The starting design was a 120-residue nanobody, modelled against a DUF3892 domain-containing protein from Nitrososphaerota with CDR2 on the target's strands and CDR3 along its loops. Every structure and binding outcome here came from computation, and none was measured.

Target: MLWRFCQINPYLGISKVRYDKDHTCIDSAIQHLIDDDGVHEGKLVTRKDILSNLYNRIIFKVIIPGPNNTWDYGADIKIVTIHGTDYIKTDSNPIPCDKIGNLPEY

Starting nanobody: QVQLVESGGGLVQAGGSLRLSCAASGSNLADLVVGWYRQAPGKQREVVATSFSPDATYYADSVKGRFTISRDNDKNTVDLQMNNLKPEDTADYYCRATKRGSRSPTDRYWGQGTQVTVSS

A model of the two together, with the target as the first chain:
Amino acid sequence: MLWRFCQINPYLGISKVRYDKDHTCIDSAIQHLIDDDGVHEGKLVTRKDILSNLYNRIIFKVIIPGPNNTWDYGADIKIVTIHGTDYIKTDSNPIPCDKIGNLPEY
Amino acid sequence: QVQLVESGGGLVQAGGSLRLSCAASGSNLADLVVGWYRQAPGKQREVVATSFSPDATYYADSVKGRFTISRDNDKNTVDLQMNNLKPEDTADYYCRATKRGSRSPTDRYWGQGTQVTVSS
């Protein structure tokens, strides 16, 4: 009964990212389910996986570990098209690279 | 309006298998994020598995390696294959869907549930 009043629509979060050598494209990331129970254990995903989910209109956010095993929820992750090429970004600046905040890299 | 109907629950011995099915109507499966949830007597409801797409799935730690969530586009169903069942898996199992990209609470849908009992 009480759970009906605090439900959220599930979405995805990214907590860590690895870029390619030139810092132009995401190589891989740690992706989490986020739902009524909070942030779940992370799963390694590729750039292709992230793009597929974004093209399918899945909501993505950056998430950052906070104190006492909490999470800070950051900006939406979106596709920005620059000169006909799609990039994964949290802002709308026209720099032709992937960039999702200042997430920890691994 | 999206409607969800679960089926496939029942009584099974420990170590056995069971396949639950969630039939969706009123929306194409491709427009939905679908999850299986369970609630045991006296316990809080917990997520079992969530499918964002055929390739974007998540499992609770307690079921990883034993349960598989899958989509059947021909039947417009989301199935939960449950293998190596344990008494701890005994619960009411619920299917839940939300519309993709929606942030609105009015785009959430629940099935009525199906009971799974695992005897020792």
């Amino acid at each position: 009964m009480l759970w009906r009043f605090c439900q959220i629509n599930p979405y995805l979060g990214i907590s860590k990212v690895r870029y390619d050598k030139d810092h132009t494209c995401i190589d891989s990331a740690i992706q989490h389910l986020i739902d009524d129970d909070g942030v779940h254990e992370g799963k390694l995903v590729t750039r292709k996986d992230i793009l597929s989910n974004l093209y399918n209109r899945i909501i993505f956010k950056v998430i950052i570990p906070g104190p006492n095993n909490t999470w800070d929820y950051g900006a939406d992750i979106k596709i920005v098209t620059i000169h006909g090429t799609d990039y994964i970004k949290t802002d709308s600046n026209p720099i032709p690279c992937d960039k999702i905040g200042n997430l920890p890299e691994y | 309006q999206v409607q969800l109907v679960e089926s496939g629950g029942g009584l099974v011995q420990a170590g056995g298998s069971l396949r639950l099915s969630c039939a969706a109507s009123g929306s194409n499966l491709a427009d939905l994020v679908v999850g299986w949830y369970r609630q045991a007597p006296g316990k809080q409801r917990e997520v079992v598995a969530t499918s964002f797409s055929p390739d974007a799935t998540y499992y609770a730690d307690s079921v990883k390696g034993r349960f598989t969530i899958s989509r059947d586009n021909d039947k417009n169903t989301v199935d939960l294959q449950m293998n190596n069942l344990k008494p701890e898996d005994t619960a009411d199992y619920y299917c839940r869907a939300t519309k993709r990209g929606s942030r609105s609470p009015t785009d959430r849908y629940w099935g009525q549930g199906t009971q799974v009992t695992v005897s020792s």

Numbering runs sequentially along each chain. Binder F52 sat among target P10, Y11, L12, L33 and I58, while binder R96 formed a salt bridge with target D36. Each mutant was made by editing the incumbent, the best binder design so far.

## Mutant 1

T50V and Y58L replaced a threonine resting on target L33 and a tyrosine that touched target L12, H32, L33 and K43 and hydrogen-bonded to Q31. Versus the incumbent, this mutant was predicted to bind far more weakly. No reliable pose emerged; losing the ring or either hydroxyl may have mattered.

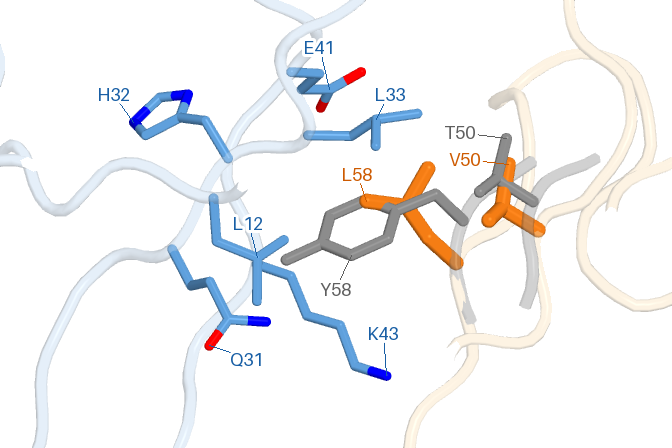
T50V and Y58L near target Q31, H32 and L33, with old side chains gray, new ones orange and target residues blue. Throughout, dashed lines are the polar contacts of just the one model drawn; only those that persist from model to model count as bonds in the text.

## Mutant 2

T98Q and R103H altered contacts with target N9 and P10, and with I59 and D76, respectively. My read of the prediction was a loss in affinity. The pose was uncertain, but histidine would probably give up arginine's salt bridge to target D76.

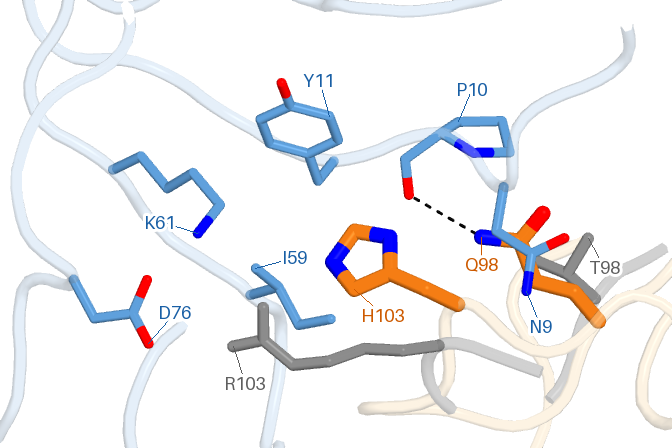
T98Q and R103H beside target N9, P10, I59 and D76.

## Mutant 3

Y58Q removed the ring lying on the target's strands, and S104N changed a serine whose backbone bonded to target N9. Predicted binding fell sharply. No dependable pose was found, though glutamine plausibly could not replace tyrosine's broad packing surface.

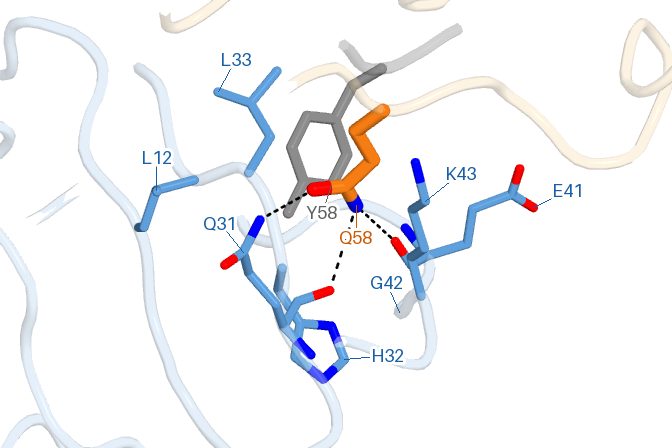
Y58Q among target L12, Q31, H32 and L33.

## Mutant 4

V33L enlarged a residue with no steady contact, while S102R changed another backbone partner of target N9. In the model, the pair seemed to diminish affinity greatly. Either larger side chain might have crowded the interface, but no settled pose showed this.

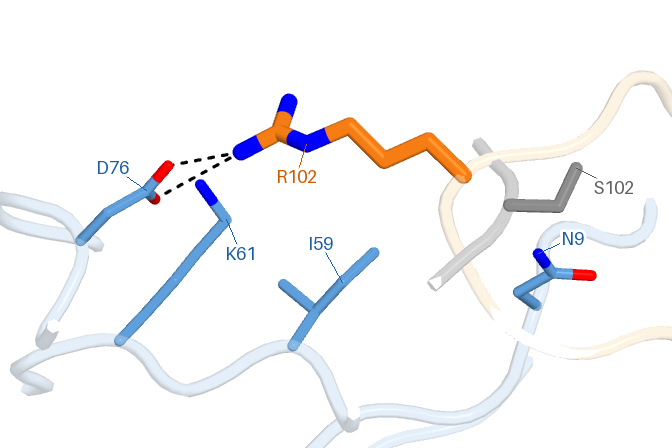
S102R near target N9, I59, K61 and D76.

## Mutant 5

V33M lengthened the same uninvolved valine, and Y58I replaced the tyrosine bonded to target Q31. Against the incumbent, this was a much weaker predicted binder. Its placement was unresolved; branched isoleucine may be a poor substitute for a flat, hydrogen-bonding side chain.

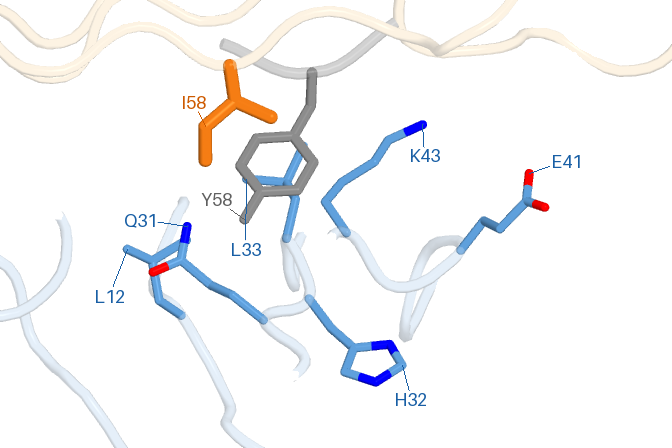
Y58I beside target L12, Q31, L33 and K43.

## Mutant 6

G101I and S102L put hydrophobic bulk where the binder's backbone bonded to target R57 and N9. I read the computed result as a large loss. There was no trustworthy pose, but the loop may need glycine's flexibility.

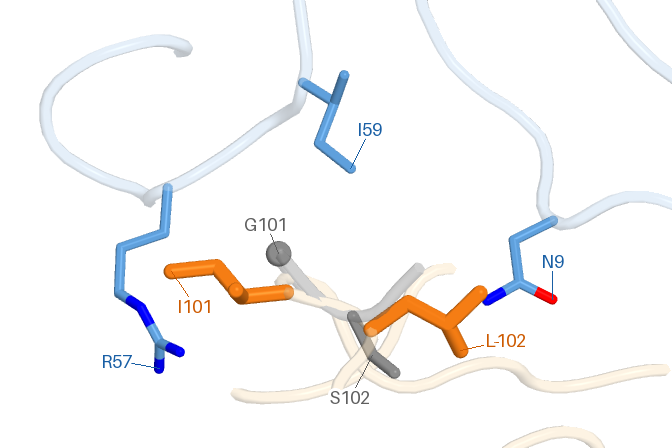
G101I and S102L laid onto the earlier pose, near target N9, R57 and I59.

## Mutant 7

T57W and T98Q replaced a threonine whose backbone bonded to target K43 and another lying against target N9 and P10. The modelled change in binding was a steep decrease. Crowding was possible, though no convincing pose supported it. The starting design remained the incumbent.

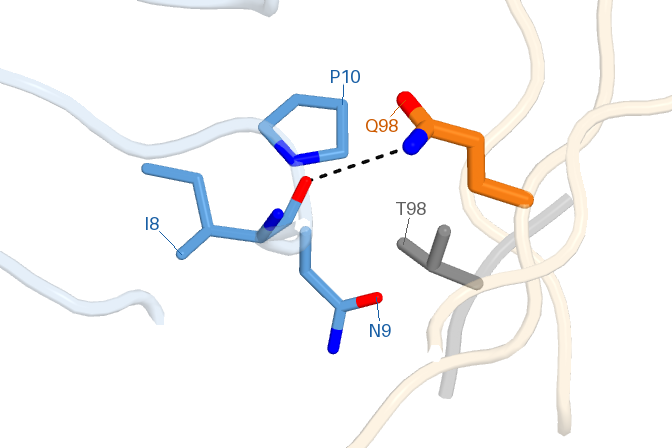
T98Q near target I8, N9 and P10.

## Mutant 8

R103S removed an arginine that touched target I59 and paired with D76, close to positive K61. R108N shortened one bonded to target Q7 and N9. Together they seemed to enhance predicted affinity, and both were carried forward.

Binder S103 only grazed the target, while N108 still bonded to target Q7. Binder Y37 gained a hydrogen bond to target D35, binder V47 met target L33, and binder Y58 traded target L12 and Q31 for H40. Shedding two long, positive side chains may have let the nanobody settle differently.

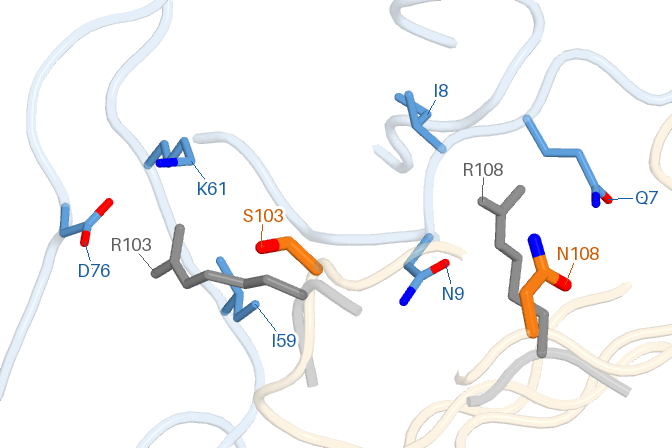
R103S and R108N with target Q7, N9, K61 and D76.

## Mutant 9

S53P changed a serine skimming target N53 and N56, and T57G stripped the side chain from a backbone partner of target K43. Versus the new incumbent, weaker binding was predicted. The proline reached target I58 and the backbone bond survived, but binder D31 lost its salt bridge to target R57, and the recent Y37 and V47 contacts vanished. Altered CDR2 flexibility may have shifted the fit.

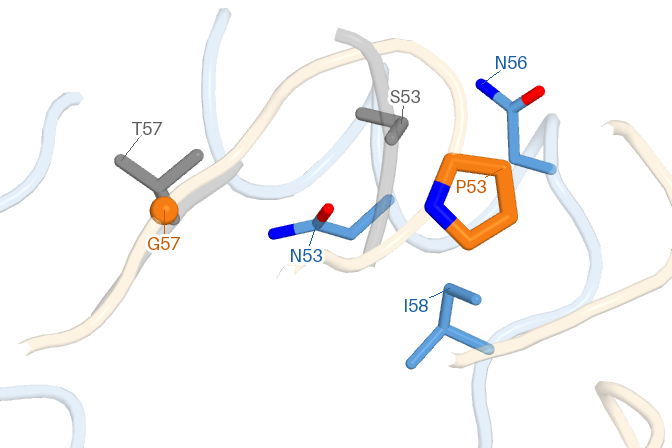
S53P and T57G with target N53, N56 and I58.

## Mutant 10

S104N and P105Q changed neighbours at target N9, the first bonded through its backbone, the second hardly touching. My read was a predicted drop in affinity. The bond persisted and the glutamine added one to target Q7's backbone, so contacts did not explain it. Proline's rigidity may have been useful.

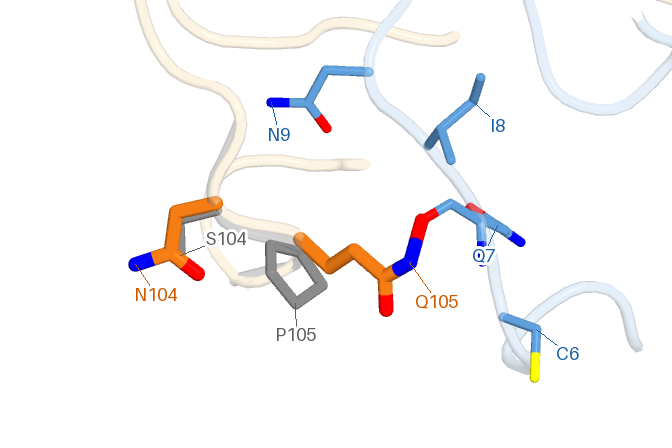
S104N and P105Q beside target Q7, I8 and N9.

## Mutant 11

R100S shortened an arginine resting on target I58, and G101E replaced the glycine bonded backbone to backbone with target R57. Computed binding decreased greatly. Both new residues merely brushed the target, and binder D31, Y37 and V47 lost contacts, suggesting that this stretch anchored CDR3.

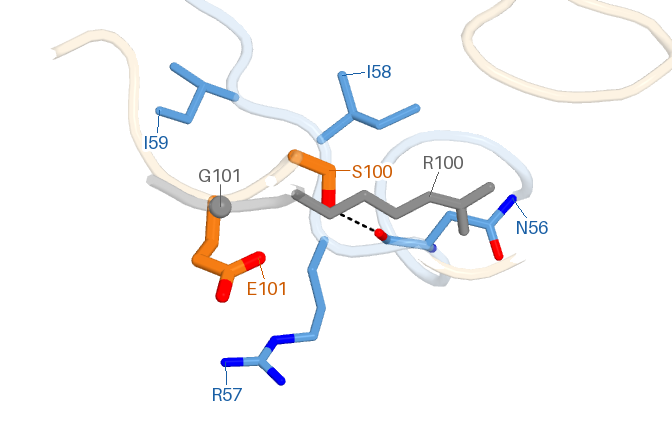
R100S and G101E near target N56, R57, I58 and I59.

## Mutant 12

V33I enlarged a valine just reaching target I58, while R100S again removed the arginine lying against it. The edits seemed to diminish modelled affinity. The isoleucine packed against target I58, but perhaps could not compensate for serine's faint contact.

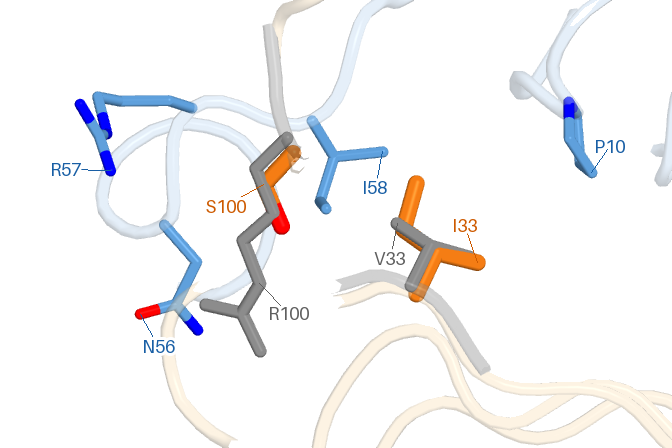
V33I and R100S around target P10, R57 and I58.

## Mutant 13

V33I returned at the edge of target I58, with S104D at a backbone partner of target N9. This mutant was predicted to bind about as well as the incumbent and was not kept. New packing on target I58 and R57 may have balanced binder N108's lost bond to target Q7.

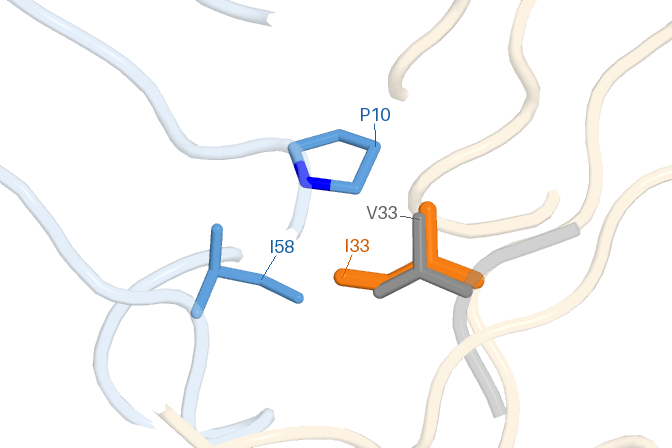
V33I beside target P10 and I58.

## Mutant 14

F52Q replaced the ring in the target's hydrophobic patch, and Y58R the ring then touching target L33 and H40. I read the prediction as a severe loss of affinity. No clear pose formed; polar replacements probably suited this greasy surface poorly.

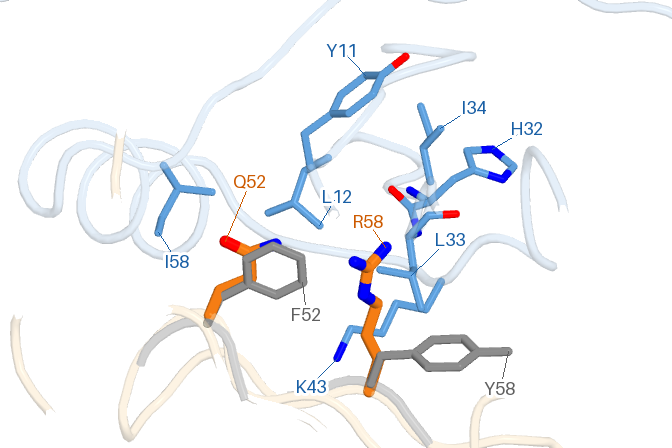
F52Q and Y58R laid onto the earlier pose, near target Y11, L12, L33 and I58.

## Mutant 15

R100K changed the arginine on target I58, and S104D again changed the serine bonded to target N9. Predicted binding increased, making this the incumbent. The lysine packed against target N56 and I58 and hydrogen-bonded to N56, despite positive R57 nearby, while the aspartate kept the backbone bond. Lysine may have fitted better, though neither edit was tested alone.

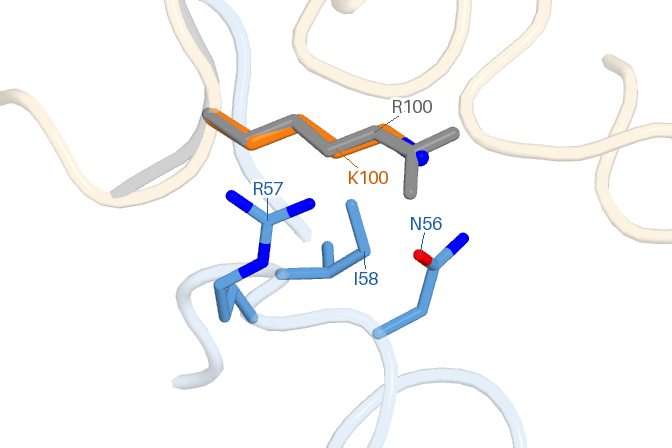
R100K beside target N56, R57 and I58.

## Mutant 16

D31N neutralized the salt-bridge partner of target R57, and V33I enlarged the valine grazing target P10 and I58. The pair seemed to reduce computed affinity. Isoleucine again met target I58, but the salt bridge became a plain hydrogen bond, a plausible cost.

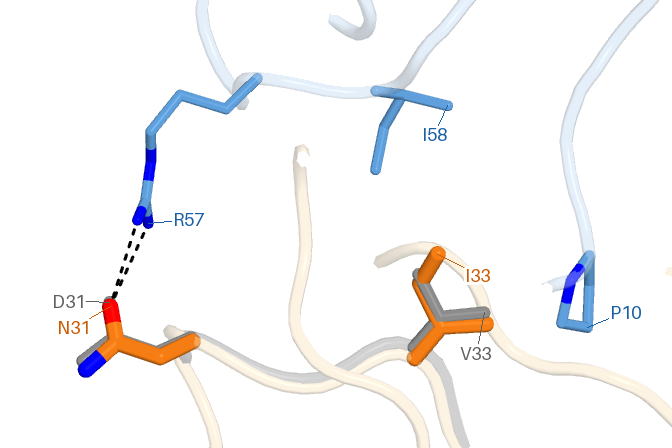
D31N and V33I with target P10, R57 and I58.

## Mutant 17

S53T added a methyl group to the serine skimming target N53 and N56, while T98S removed one at target N9 and P10. Versus the incumbent, this was the stronger predicted binder, and both edits stayed. Binder T53 now leaned on target N56, which lost its bond to binder K100, and the new serine retained target N9. Slightly redistributed bulk may have improved the fit.

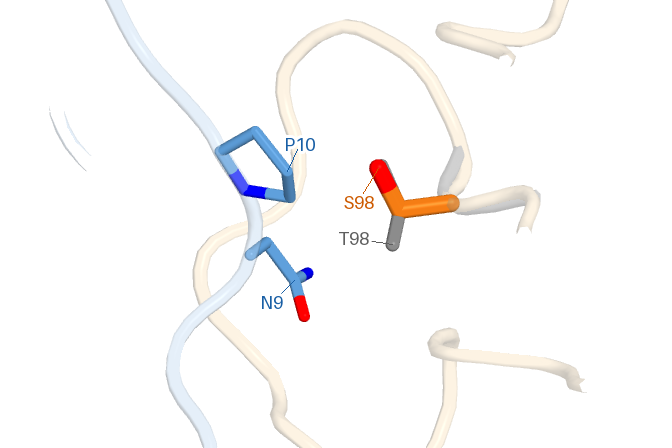
T98S next to target N9 and P10.

## Mutant 18

D104L and D107P replaced two aspartates, one backbone-bonded to target N9 and one barely reaching it. My read was a loss in predicted affinity. Leucine packed against target N9, Y11 and I59, and binder T106 gained bonds to target N9. That perhaps failed to repay the backbone bonds lost from binder positions 102 and 104.

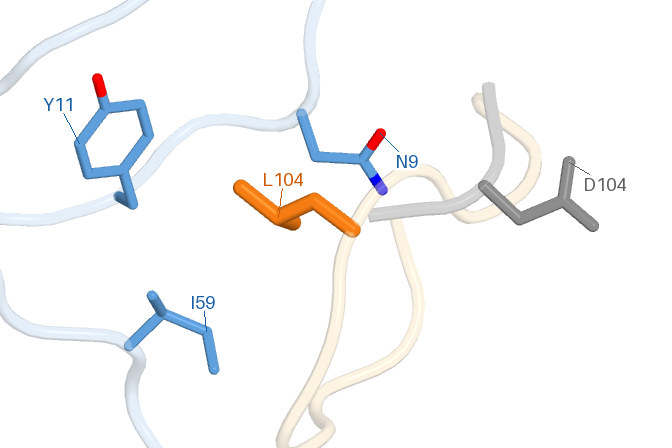
D104L near target N9, Y11 and I59, with the old binder laid onto the new pose.

## The final design

Mutant 17 was the best overall, carrying S53T, T98S, R100K, R103S, S104D and R108N. It was predicted to bind far better than the start, with a confidently modelled interface.

Final nanobody: QVQLVESGGGLVQAGGSLRLSCAASGSNLADLVVGWYRQAPGKQREVVATSFTPDATYYADSVKGRFTISRDNDKNTVDLQMNNLKPEDTADYYCRASKKGSSDPTDNYWGQGTQVTVSS

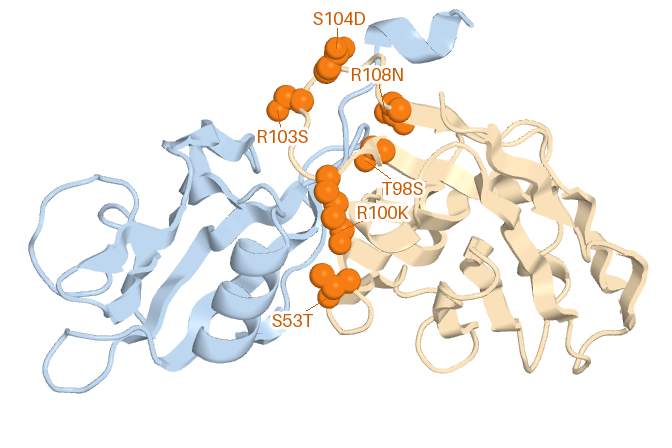
The final complex, with the target pale blue, the binder pale orange and changed side chains as orange spheres.

## What this target wants

Because edits came in pairs, single-position preferences remain inferences. The predictions favored aromatic binder residues F52 and Y58 over the surface around target L12 and L33. Around that core, binder D31 and R96 supplied opposite charges to target R57 and D36, and framework Y37 and W110 hydrogen-bonded to target D35 and Q7.

Elsewhere on the binder, they favored threonine at 53, a small residue at 98, lysine at 100 reaching target I58, glycine at 101, and short polar side chains at 103 and 108, with the backbones of 102 and 104 holding target N9. They disfavored removing the aromatic rings, neutralizing D31, cutting position 100 down to serine, and adding bulk at 98, 101 or 102.